# Nanobody variants against a surface antigen domain-containing protein from *Tianweitania*

The target was the surface antigen domain-containing protein from *Tianweitania*.

Target sequence: MSKADDVSVTTASIAGGQPADTQMISDQSTIRNAVSQADLSTLDQTGMAWTNDETGSRGAISSISEYADSGATCRKFVVSRESYNGVSLYDGDACLVNGRDWKMRAFKSM

Starting nanobody sequence: QVQLQESGGGLVQAGGSLRLSCAASGYTSDIDIMGWYRQAPGKEREFVAAIIRNGATFYADSVKGRFTISRDNAKNTVYLQMNSLKPEDTAVYYCAARSRDEFGLSYWGQGTQVTVSS

Predicted structure:
């Protein structure tokens, strides 16, 4: 039976706050989307800003380079993440799947 | 192998300045990121600043506007100019570096102590 939307129970919903892993997943999606939409011909040394209003995180994406791997178009990048846990720098790699969808293949703190 | 050698640490009064240097030697042609981390007693190591081969720079919020990272590619050396120092900047400062084809920082210096007295 399709029922039980957590919006219908106010007191029970309070305990379900957003955990740290969920914030990272949301930030990675925001960063991946920014990387996928970047116009590499106009990107300068300062890179491009990203923000995630859902988590409050922000930062800058730089050093995007595009390459081919086994027939897929991929982008390797460097990004800063300023979150509630502080500032970290990440190596990232995202590839175009099925000609339309970008998937984050690697995202590793430095 | 790559070796990183820090210098320039010391004791300084609050409001003062220090300039840290980190010279890289060995197989340095592939190094594409160099940066600074710090660790205060009883705390985890934290990011301070980094510079990428293309010139892009990144800073922790706590040091923006006070610290400046720069690089001399001919000497494979990065600098951290630290101005308006505060007691909370007291830490061991580590230089770190990454080769172009790697993820994460593979090379670390021995650390240099910075102490900011009130």
């Amino acid at each position: 039976m399709s029922k039980a939307d957590d919006v219908s129970v106010t007191t029970a919903s309070i305990a379900g706050g957003q955990p740290a892993d969920t914030q990272m997943i949301s930030d990675q999606s925001t960063i991946r989307n920014a990387v996928s939409q970047a116009d590499l011909s106009t990107l300068d040394q300062t890179g491009m800003a990203w923000t995630n209003d859902e988590t409050g995180s922000r930062g800058a994406i730089s050093s995007i380079s595009e390459y081919a791997d086994s027939g897929a178009t991929c982008r390797k990048f460097v990004v800063s993440r300023e979150s509630y846990n502080g500032v970290s720098l990440y190596d990232g790699d995202a590839c175009l799947v099925n000609g339309r969808d970008w998937k984050m293949r690697a995202f590793k703190s430095m | 192998q790559v070796q990183l050698q820090e210098s320039g640490g010391g004791l300084v009064q609050a409001g003062g300045s220090l300039r840290l240097s980190c010279a890289a030697s060995g197989y340095t042609s592939d190094i594409d990121i160099m940066g600074w981390y710090r660790q205060a007693p009883g705390k985890e190591r934290e990011f301070v600043a980094a510079i990428i081969r293309n010139g892009a720079t990144f800073y922790a919020d706590s040091v923006k506007g006070r610290f400046t990272i720069s690089r001399d590619n001919a000497k494979n050396t990065v600098y951290l100019q630290m101005n308006s120092l505060k007691p909370e900047d007291t830490a061991v400062y580590y230089c770190a570096a990454r080769s172009r084809d790697e993820f994460g920082l593979s090379y670390w210096g021995q650390g240099t102590q910075v102490t900011v007295s009130s």

The structures and the effects on binding described here were all computed, not measured, and any of them could be wrong.

## 1. p.Arg100Gly

Placed in the incumbent, here the starting design, p.Arg100Gly was predicted to leave binding to the target about where it was. Position 100, counted sequentially along the nanobody chain, lies in CDR3. The binder's Arg100 had only grazed the target's Lys76, and Gly100 did no more. Two positive charges gain little from each other, which may be why losing the arginine cost so little. The incumbent kept Arg100.

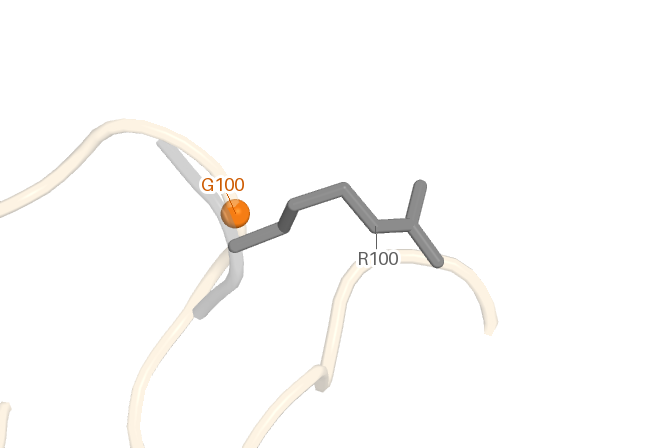
Close-up of p.Arg100Gly, with the old side chain in gray and the new residue in orange; target residues are blue in these views, but none lay close enough to be drawn here. Here and below, any dashes link polar atoms that lie close in one sampled model; a bond that most other predictions lack is treated as absent in the text.

## 2. p.Asn54Gln + p.Arg98Tyr + p.Arg100Tyr

Following p.Asn54Gln + p.Arg98Tyr + p.Arg100Tyr, this binder was predicted to bind the target less tightly. In the incumbent, Asn54 in CDR2 hydrogen-bonded to the target's Ser63, while Arg98 in CDR3 formed a salt bridge with the target's Asp91, despite having Lys76 nearby. Arg100 again made only slight contact with Lys76. The model could not place the variant reliably, so its new contacts are unknown. Tyrosine carries no positive charge to pair with Asp91, a likely part of the loss, though the three swaps were not separated. The incumbent stayed as it was.

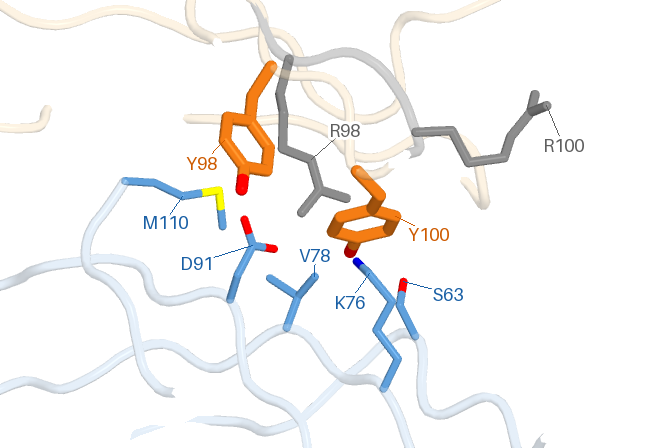
Close-up of p.Arg98Tyr and p.Arg100Tyr, with the variant laid onto the earlier design's pose, near target residues Ser63, Lys76, Val78, Asp91 and Met110.

## 3. p.Gly55Lys

The interaction between the target and the p.Gly55Lys variant was predicted to be essentially unaffected. Gly55 in CDR2 had no lasting contact with the target, and Lys55 found none either. Elsewhere, the salt bridge between the binder's framework Lys64 and the target's Glu82 disappeared. A long, charged side chain that meets no partner would be expected to add little, which fits the result. Gly55 was retained.

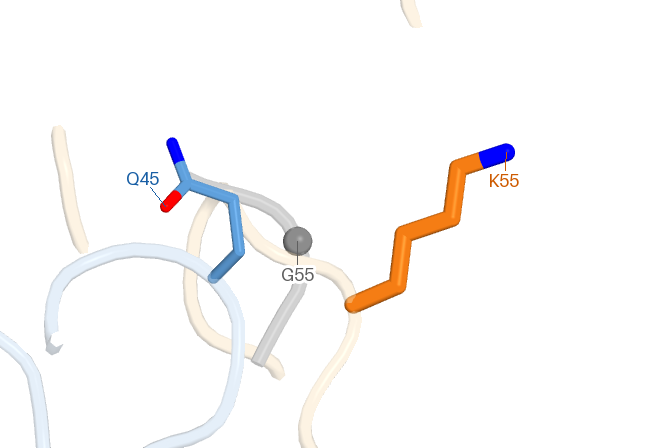
Close-up of p.Gly55Lys, with the target's Gln45 drawn.

## 4. p.Ala50Trp

Under p.Ala50Trp, affinity for the target was predicted to hold roughly steady. The small Ala50 of CDR2 had only brushed the target's Leu89, whereas Trp50 lay against both Leu89 and Met110. The binder's pose shifted with it. Ile33 gained contact with the target's Val78, but Ile52 lost its contact with that same residue, Leu105 came away from Met110, and the Lys64 salt bridge with Glu82 was lost. The new greasy contact was probably offset by those losses. Ala50 remained in the incumbent.

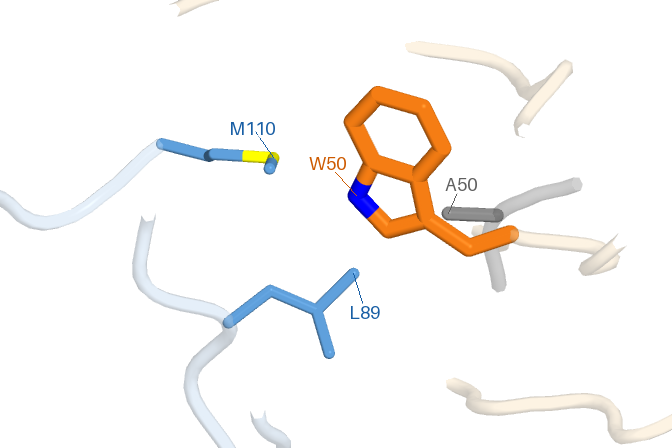
Close-up of p.Ala50Trp beside target residues Leu89 and Met110.

## 5. p.Tyr59His + p.Glu102Leu + p.Leu105Phe

One would expect the p.Tyr59His + p.Glu102Leu + p.Leu105Phe variant, compared with the incumbent, to bind the target about as tightly. In CDR2, His59 made the same marginal contact with the target's Val87 as Tyr59 had. In CDR3, Leu102 formed a backbone hydrogen bond to Lys76, where Glu102 had merely skimmed Lys76 and Asp91. Phe105 took over the packing of Leu105 against Met110, as one large nonpolar side chain can often do for another. Ile33 also reached Val78. None of the three swaps was carried forward.

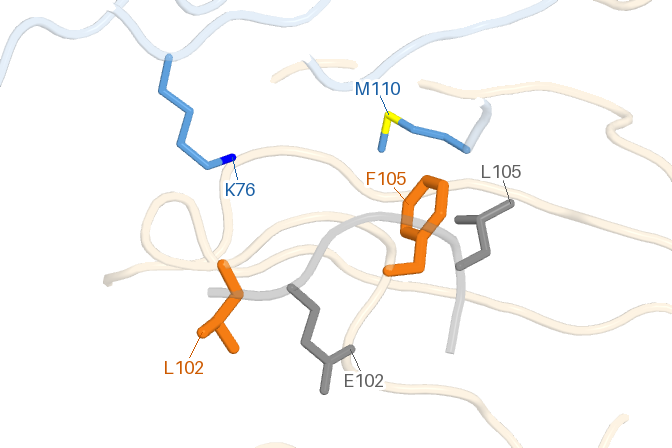
Close-up of p.Glu102Leu and p.Leu105Phe, with target residues Lys76 and Met110.

## 6. p.Ala56Phe + p.Ser106Thr

Placed in the incumbent, p.Ala56Phe + p.Ser106Thr was predicted to shift binding to the target favorably. Ala56 in CDR2 had made only light contact with the target's Gln45 and Ser62. Phe56 instead packed against Thr46 and Ala60, and Ile33 gained contact with Val78. In CDR3, neither Ser106 nor Thr106 held a steady contact. The larger nonpolar surface of phenylalanine offers a plausible reason for the gain, but the share due to Thr106 was not isolated. Both swaps entered the incumbent.

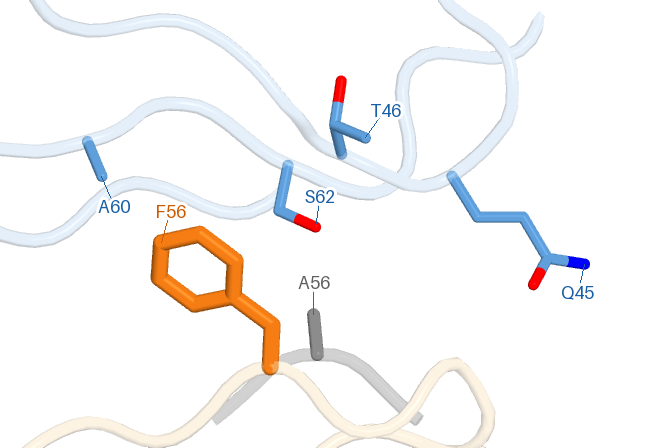
Close-up of p.Ala56Phe among target residues Gln45, Thr46, Ala60 and Ser62.

## 7. p.Gly104Ser + p.Leu105Ile

Following p.Gly104Ser + p.Leu105Ile, this binder was predicted to bind the target far less tightly. These CDR3 neighbors had distinct roles in the incumbent: the backbone of Gly104 hydrogen-bonded to the target's Asp91, and the side chain of Leu105 packed on Met110. No dependable placement was obtained for either replacement. Serine allows the backbone less freedom than glycine, which may have disturbed this stretch, but the two swaps cannot be told apart. Gly104 and Leu105 stayed.

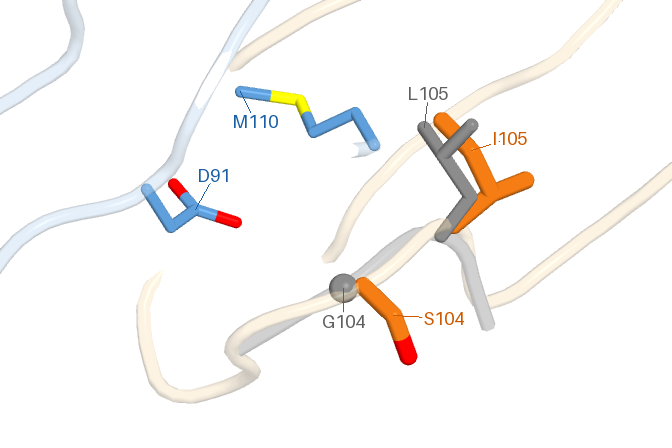
Close-up of p.Gly104Ser and p.Leu105Ile near target residues Asp91 and Met110.

## 8. p.Ile52Leu

The interaction between the target and the p.Ile52Leu variant was predicted to be largely unaffected. Position 52 lies in CDR2, and both side chains packed on the target's Val78. The only listed loss was the packing of the binder's Asn54 on Gln45. Isoleucine and leucine are alike in size and polarity, so a near-neutral exchange is unsurprising. Ile52 was kept at this stage.

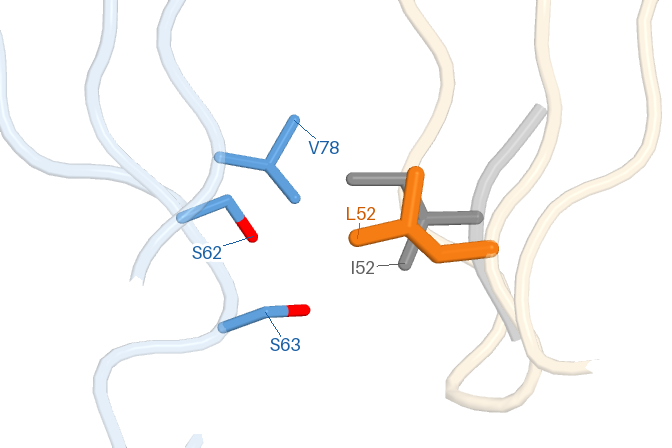
Close-up of p.Ile52Leu with target residues Ser62, Ser63 and Val78.

## 9. p.Asn54Ile + p.Phe58Tyr

Under p.Asn54Ile + p.Phe58Tyr, affinity for the target was predicted to go down sharply. Both residues belong to CDR2. Asn54 had hydrogen-bonded to the backbone of the target's Gln45 and packed on that residue, while Phe58 had packed on Val78, Ser80 and Leu89. The variant's own contacts could not be modelled with confidence. Isoleucine's side chain cannot hydrogen-bond, a probable cost at position 54, but the contribution of Tyr58 remains unresolved. Neither swap was kept.

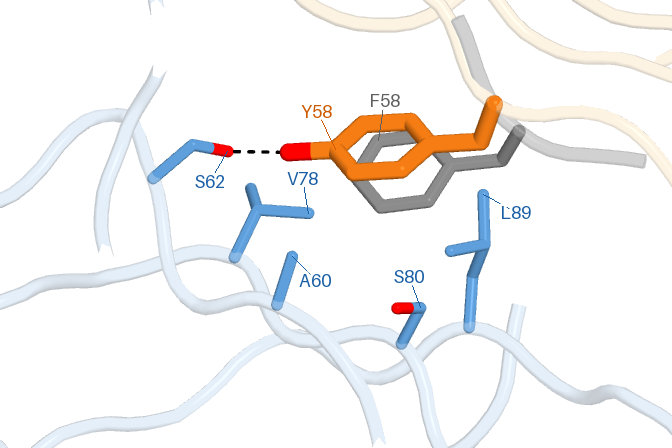
Close-up of p.Phe58Tyr with target residues Ala60, Ser62, Val78, Ser80 and Leu89.

## 10. p.Asp32Asn + p.Ile52Leu + p.Arg100Trp

One would expect the p.Asp32Asn + p.Ile52Leu + p.Arg100Trp variant, compared with the incumbent, to bind the target more tightly. In CDR1, Asp32 had no steady contact, and Asn32 came into slight contact with the target's Ser63 and Val78. Leu52 packed on Ser62 as well as Val78. Trp100 packed on Ser63, Ser65 and Lys76, where Arg100 had made only a passing contact with Lys76.

Other binder residues changed too. Asn54 hydrogen-bonded to Ser63, Phe58 reached Ala60, and Arg98 hydrogen-bonded to the backbone of Ser109 while losing its closeness to Lys76. Against this, the backbone hydrogen bonds from Glu102 to Lys76 and from Gly104 to Asp91 disappeared. Tryptophan's broad surface may have helped, but the three swaps acted together. All three joined the incumbent.

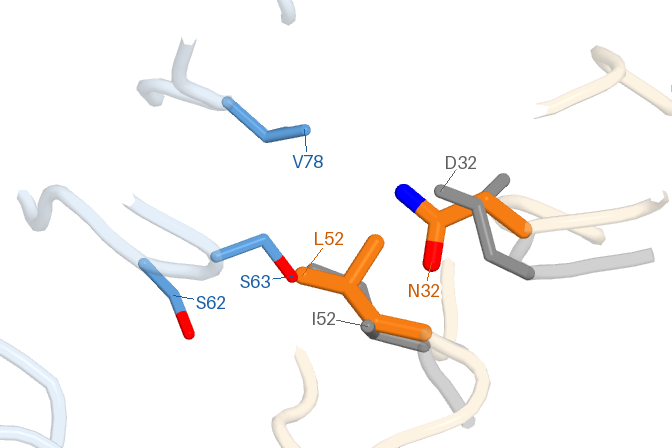
Close-up of p.Asp32Asn and p.Ile52Leu beside target residues Ser62, Ser63 and Val78.

## 11. p.Ile33Pro + p.Phe56Ile

Placed in the incumbent, p.Ile33Pro + p.Phe56Ile was predicted to shift binding to the target strongly and unfavorably. Ile33 in CDR1 had packed on the target's Val78 and Met110, and Phe56 in CDR2 on Thr46, Gly47, Ala60 and Ser62. Neither new residue could be positioned reliably. Proline restricts the backbone and isoleucine lacks an aromatic ring, so either swap could have contributed. The incumbent retained Ile33 and Phe56.

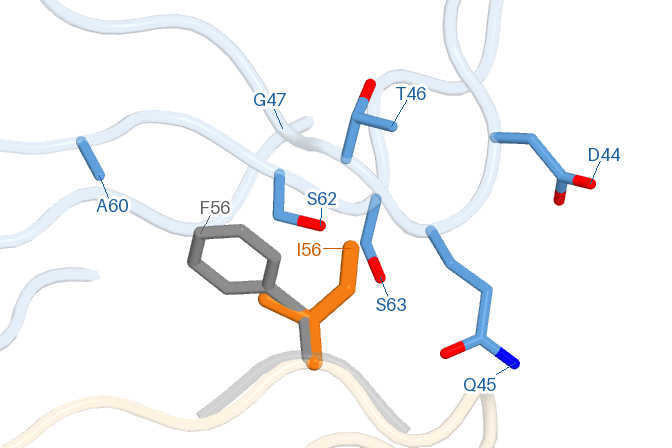
Close-up of p.Phe56Ile, with the variant laid onto the earlier design's pose, near target residues Asp44, Gln45, Thr46, Gly47, Ala60, Ser62 and Ser63.

## 12. p.Ala96Val + p.Arg98Val + p.Phe103Lys

Following p.Ala96Val + p.Arg98Val + p.Phe103Lys, this binder was predicted to bind the target much less tightly. All three positions are in CDR3. Ala96 had made minor contact with the target's Met110. Arg98 had held a salt bridge with Asp91, a hydrogen bond to the backbone of Ser109 and packing on Met110. Phe103 had covered Asp91, Gly92, Ala106 and Lys108. The variant had no trustworthy pose. Charge is a likely factor, since valine cannot pair with Asp91 and Lys103 would bring a positive charge toward Lys108, but no swap was tested alone. None was adopted.

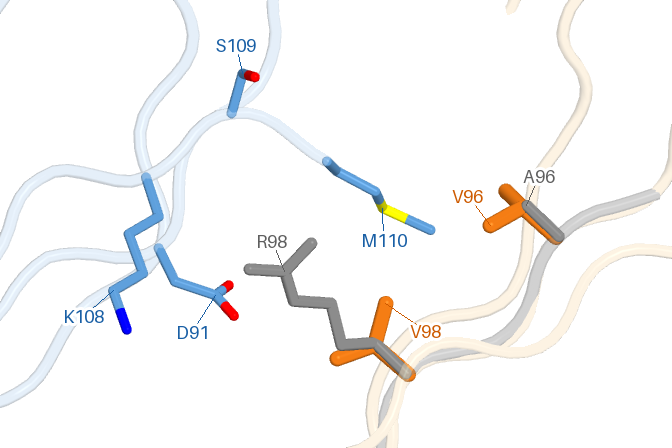
Close-up of p.Ala96Val and p.Arg98Val, with the variant laid onto the earlier design's pose, near target residues Asp91, Lys108, Ser109 and Met110.

## 13. p.Leu52Phe + p.Phe56Ser + p.Phe103His

The interaction between the target and the p.Leu52Phe + p.Phe56Ser + p.Phe103His variant was predicted to suffer badly. The incumbent's Leu52 had packed on the target's Ser62 and Val78, Phe56 on Thr46, Gly47, Ala60 and Ser62, and Phe103 on Asp91, Gly92, Ala106 and Lys108. The replacements had no reliable modelled contacts. Serine is much smaller and more polar than phenylalanine, so lost coverage at position 56 may explain part of the drop. The incumbent was unchanged.

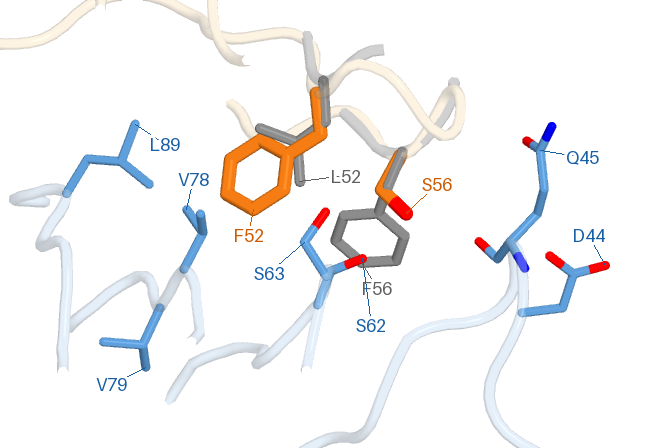
Close-up of p.Leu52Phe and p.Phe56Ser, with the variant laid onto the earlier design's pose, near target residues Asp44, Gln45, Ser62, Ser63, Val78, Val79 and Leu89.

## 14. p.Phe56Gln + p.Phe58His

Under p.Phe56Gln + p.Phe58His, affinity for the target was predicted to go down steeply. These two CDR2 phenylalanines had covered adjoining parts of the target: Phe56 packed on Thr46, Gly47, Ala60 and Ser62, and Phe58 on Ala60, Val78, Ser80 and Leu89. Where the new side chains would settle was unclear. Both are more polar than phenylalanine and probably suit the nonpolar contacts less well. Both phenylalanines were retained.

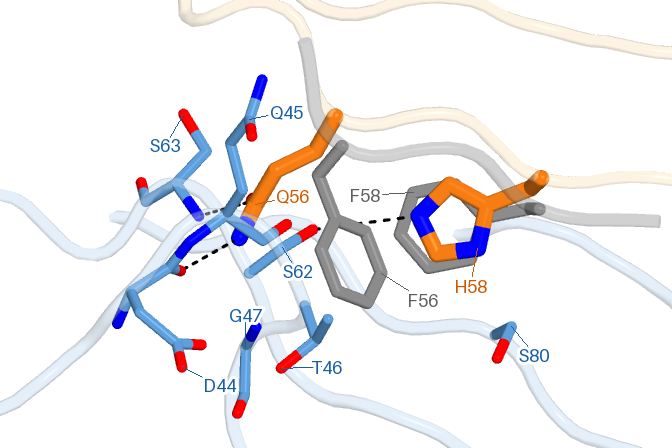
Close-up of p.Phe56Gln and p.Phe58His with target residues Asp44, Gln45, Thr46, Gly47, Ser62, Ser63 and Ser80.

## 15. p.Asn54Asp + p.Phe58Arg + p.Ala97Val

One would expect the p.Asn54Asp + p.Phe58Arg + p.Ala97Val variant, compared with the incumbent, to bind the target much more weakly. In CDR2, Asn54 had made a backbone hydrogen bond to the target's Gln45 and others to Ser62 and Ser63, and Phe58 had packed on Ala60, Val78, Ser80 and Leu89. Ala97 in CDR3 had slight contact with Met110. The replacements could not be placed with confidence. Arginine would bring a charge to the largely nonpolar surroundings of Phe58, a plausible contributor among three untangled swaps. The incumbent stood.

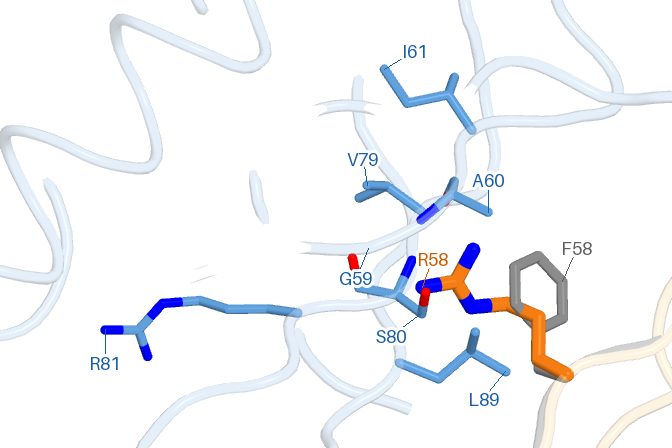
Close-up of p.Phe58Arg, with the variant laid onto the earlier design's pose, near target residues Gly59, Ala60, Ile61, Val79, Ser80, Arg81 and Leu89.

## 16. p.Gly55Gln

Placed in the incumbent, p.Gly55Gln was predicted to shift binding to the target favorably. Gly55 in CDR2 had only touched the target's Gln45 lightly, and Gln55 had no steady contact at all. The recorded gain lay elsewhere, where the binder's Asn32 hydrogen-bonded to Ser63. That bond may have helped, but the contacts do not show how Gln55 would have brought it about. Gln55 was carried forward.

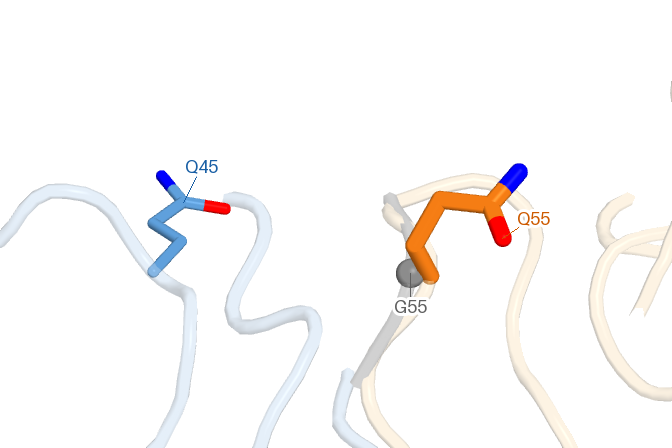
Close-up of p.Gly55Gln, with the target's Gln45 drawn.

## 17. p.Leu52Glu + p.Ala96Met

Following p.Leu52Glu + p.Ala96Met, this binder was predicted to bind the target less tightly. Glu52 hydrogen-bonded to the target's Ser62 and Ser63 and still packed on Val78, while Met96 packed on Met110, which Ala96 had scarcely reached. Yet Ile33 lost Val78, Asn54 lost its hydrogen bond to Ser62, and Phe58 lost Ala60. The new contacts apparently did not repay those losses, though the two swaps were not separated. Leu52 and Ala96 remained.

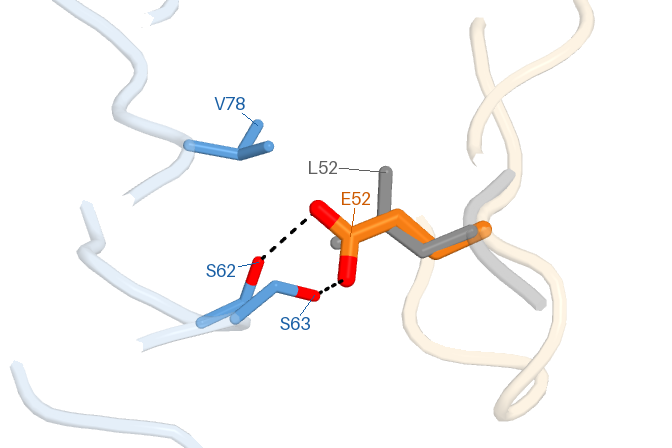
Close-up of p.Leu52Glu beside target residues Ser62, Ser63 and Val78.

## 18. p.Phe56Leu

The interaction between the target and the p.Phe56Leu variant was predicted to suffer badly. Phe56 had packed on the target's Thr46, Gly47, Ala60 and Ser62, and Leu56 had no dependable placement. As the only swap, it carried the whole predicted loss. Leucine is nonpolar too, but smaller and without an aromatic ring, which suggests that greasiness alone was not enough here. Phe56 stayed.

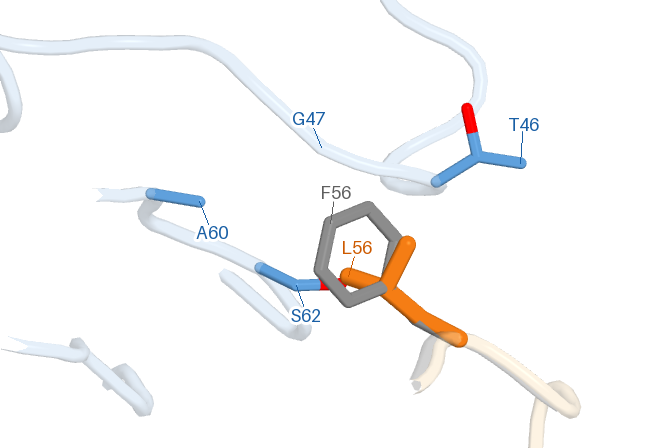
Close-up of p.Phe56Leu, with the variant laid onto the earlier design's pose, near target residues Thr46, Gly47, Ala60 and Ser62.

## The final design and what this target wants

The overall best was the incumbent after p.Gly55Gln. It differed from the start by p.Asp32Asn + p.Ile52Leu + p.Gly55Gln + p.Ala56Phe + p.Arg100Trp + p.Ser106Thr, and its predicted binding was far better than that of the starting design.

Final nanobody sequence: QVQLQESGGGLVQAGGSLRLSCAASGYTSDINIMGWYRQAPGKEREFVAAILRNQFTFYADSVKGRFTISRDNAKNTVYLQMNSLKPEDTAVYYCAARSWDEFGLTYWGQGTQVTVSS

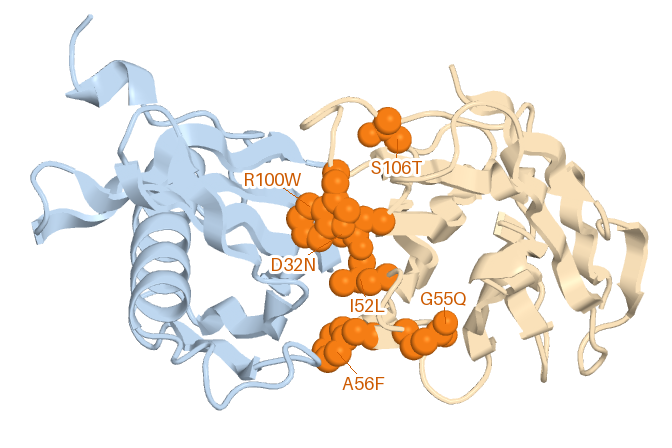
The whole final complex, with the target in pale blue, the binder in pale orange and the side chains that differ from the start as orange spheres.

The predictions favored a binder that covers the target's nonpolar surface with CDR2 and meets Asp91 with CDR3. Position 56 gave the clearest lesson. Phenylalanine there was predicted to be much better than leucine, and isoleucine, serine and glutamine all appeared in variants that fared far worse. Position 58 also appeared to need phenylalanine against Ala60, Val78, Ser80 and Leu89; tyrosine, histidine and arginine each accompanied a large predicted loss, but never alone. At position 52, isoleucine and leucine were nearly interchangeable when tested singly, while phenylalanine and glutamate occurred only in weaker combinations.

Asparagine looked best kept at position 54, where it hydrogen-bonded to the target's Ser62 in the final model. Glutamine, isoleucine and aspartate all came with losses, though always beside other swaps. In CDR3, Arg98 paired with Asp91, and both groups that removed its charge were predicted to bind less well. Phe103 covered Asp91, Gly92, Asp93, Ala106 and Lys108, and the groups that put lysine or histidine there did much worse. Trp100 arrived in a favorable group, so its own value remains unproven, as does that of Asn32.

Some contacts seemed dispensable. The salt bridge between the binder's Lys64 and the target's Glu82 vanished in two variants without a clear predicted penalty, and it was absent from the final interface. Framework residues Tyr37, on Met110, and Phe47, on Val87 and Leu89, were never varied, so their importance rests on contacts alone. For a next design, the predictions favor keeping the aromatic side chains at 56, 58 and 103, the asparagine at 54 and the positive charge at 98, and avoiding polar or charged replacements where the binder meets the target's nonpolar surface.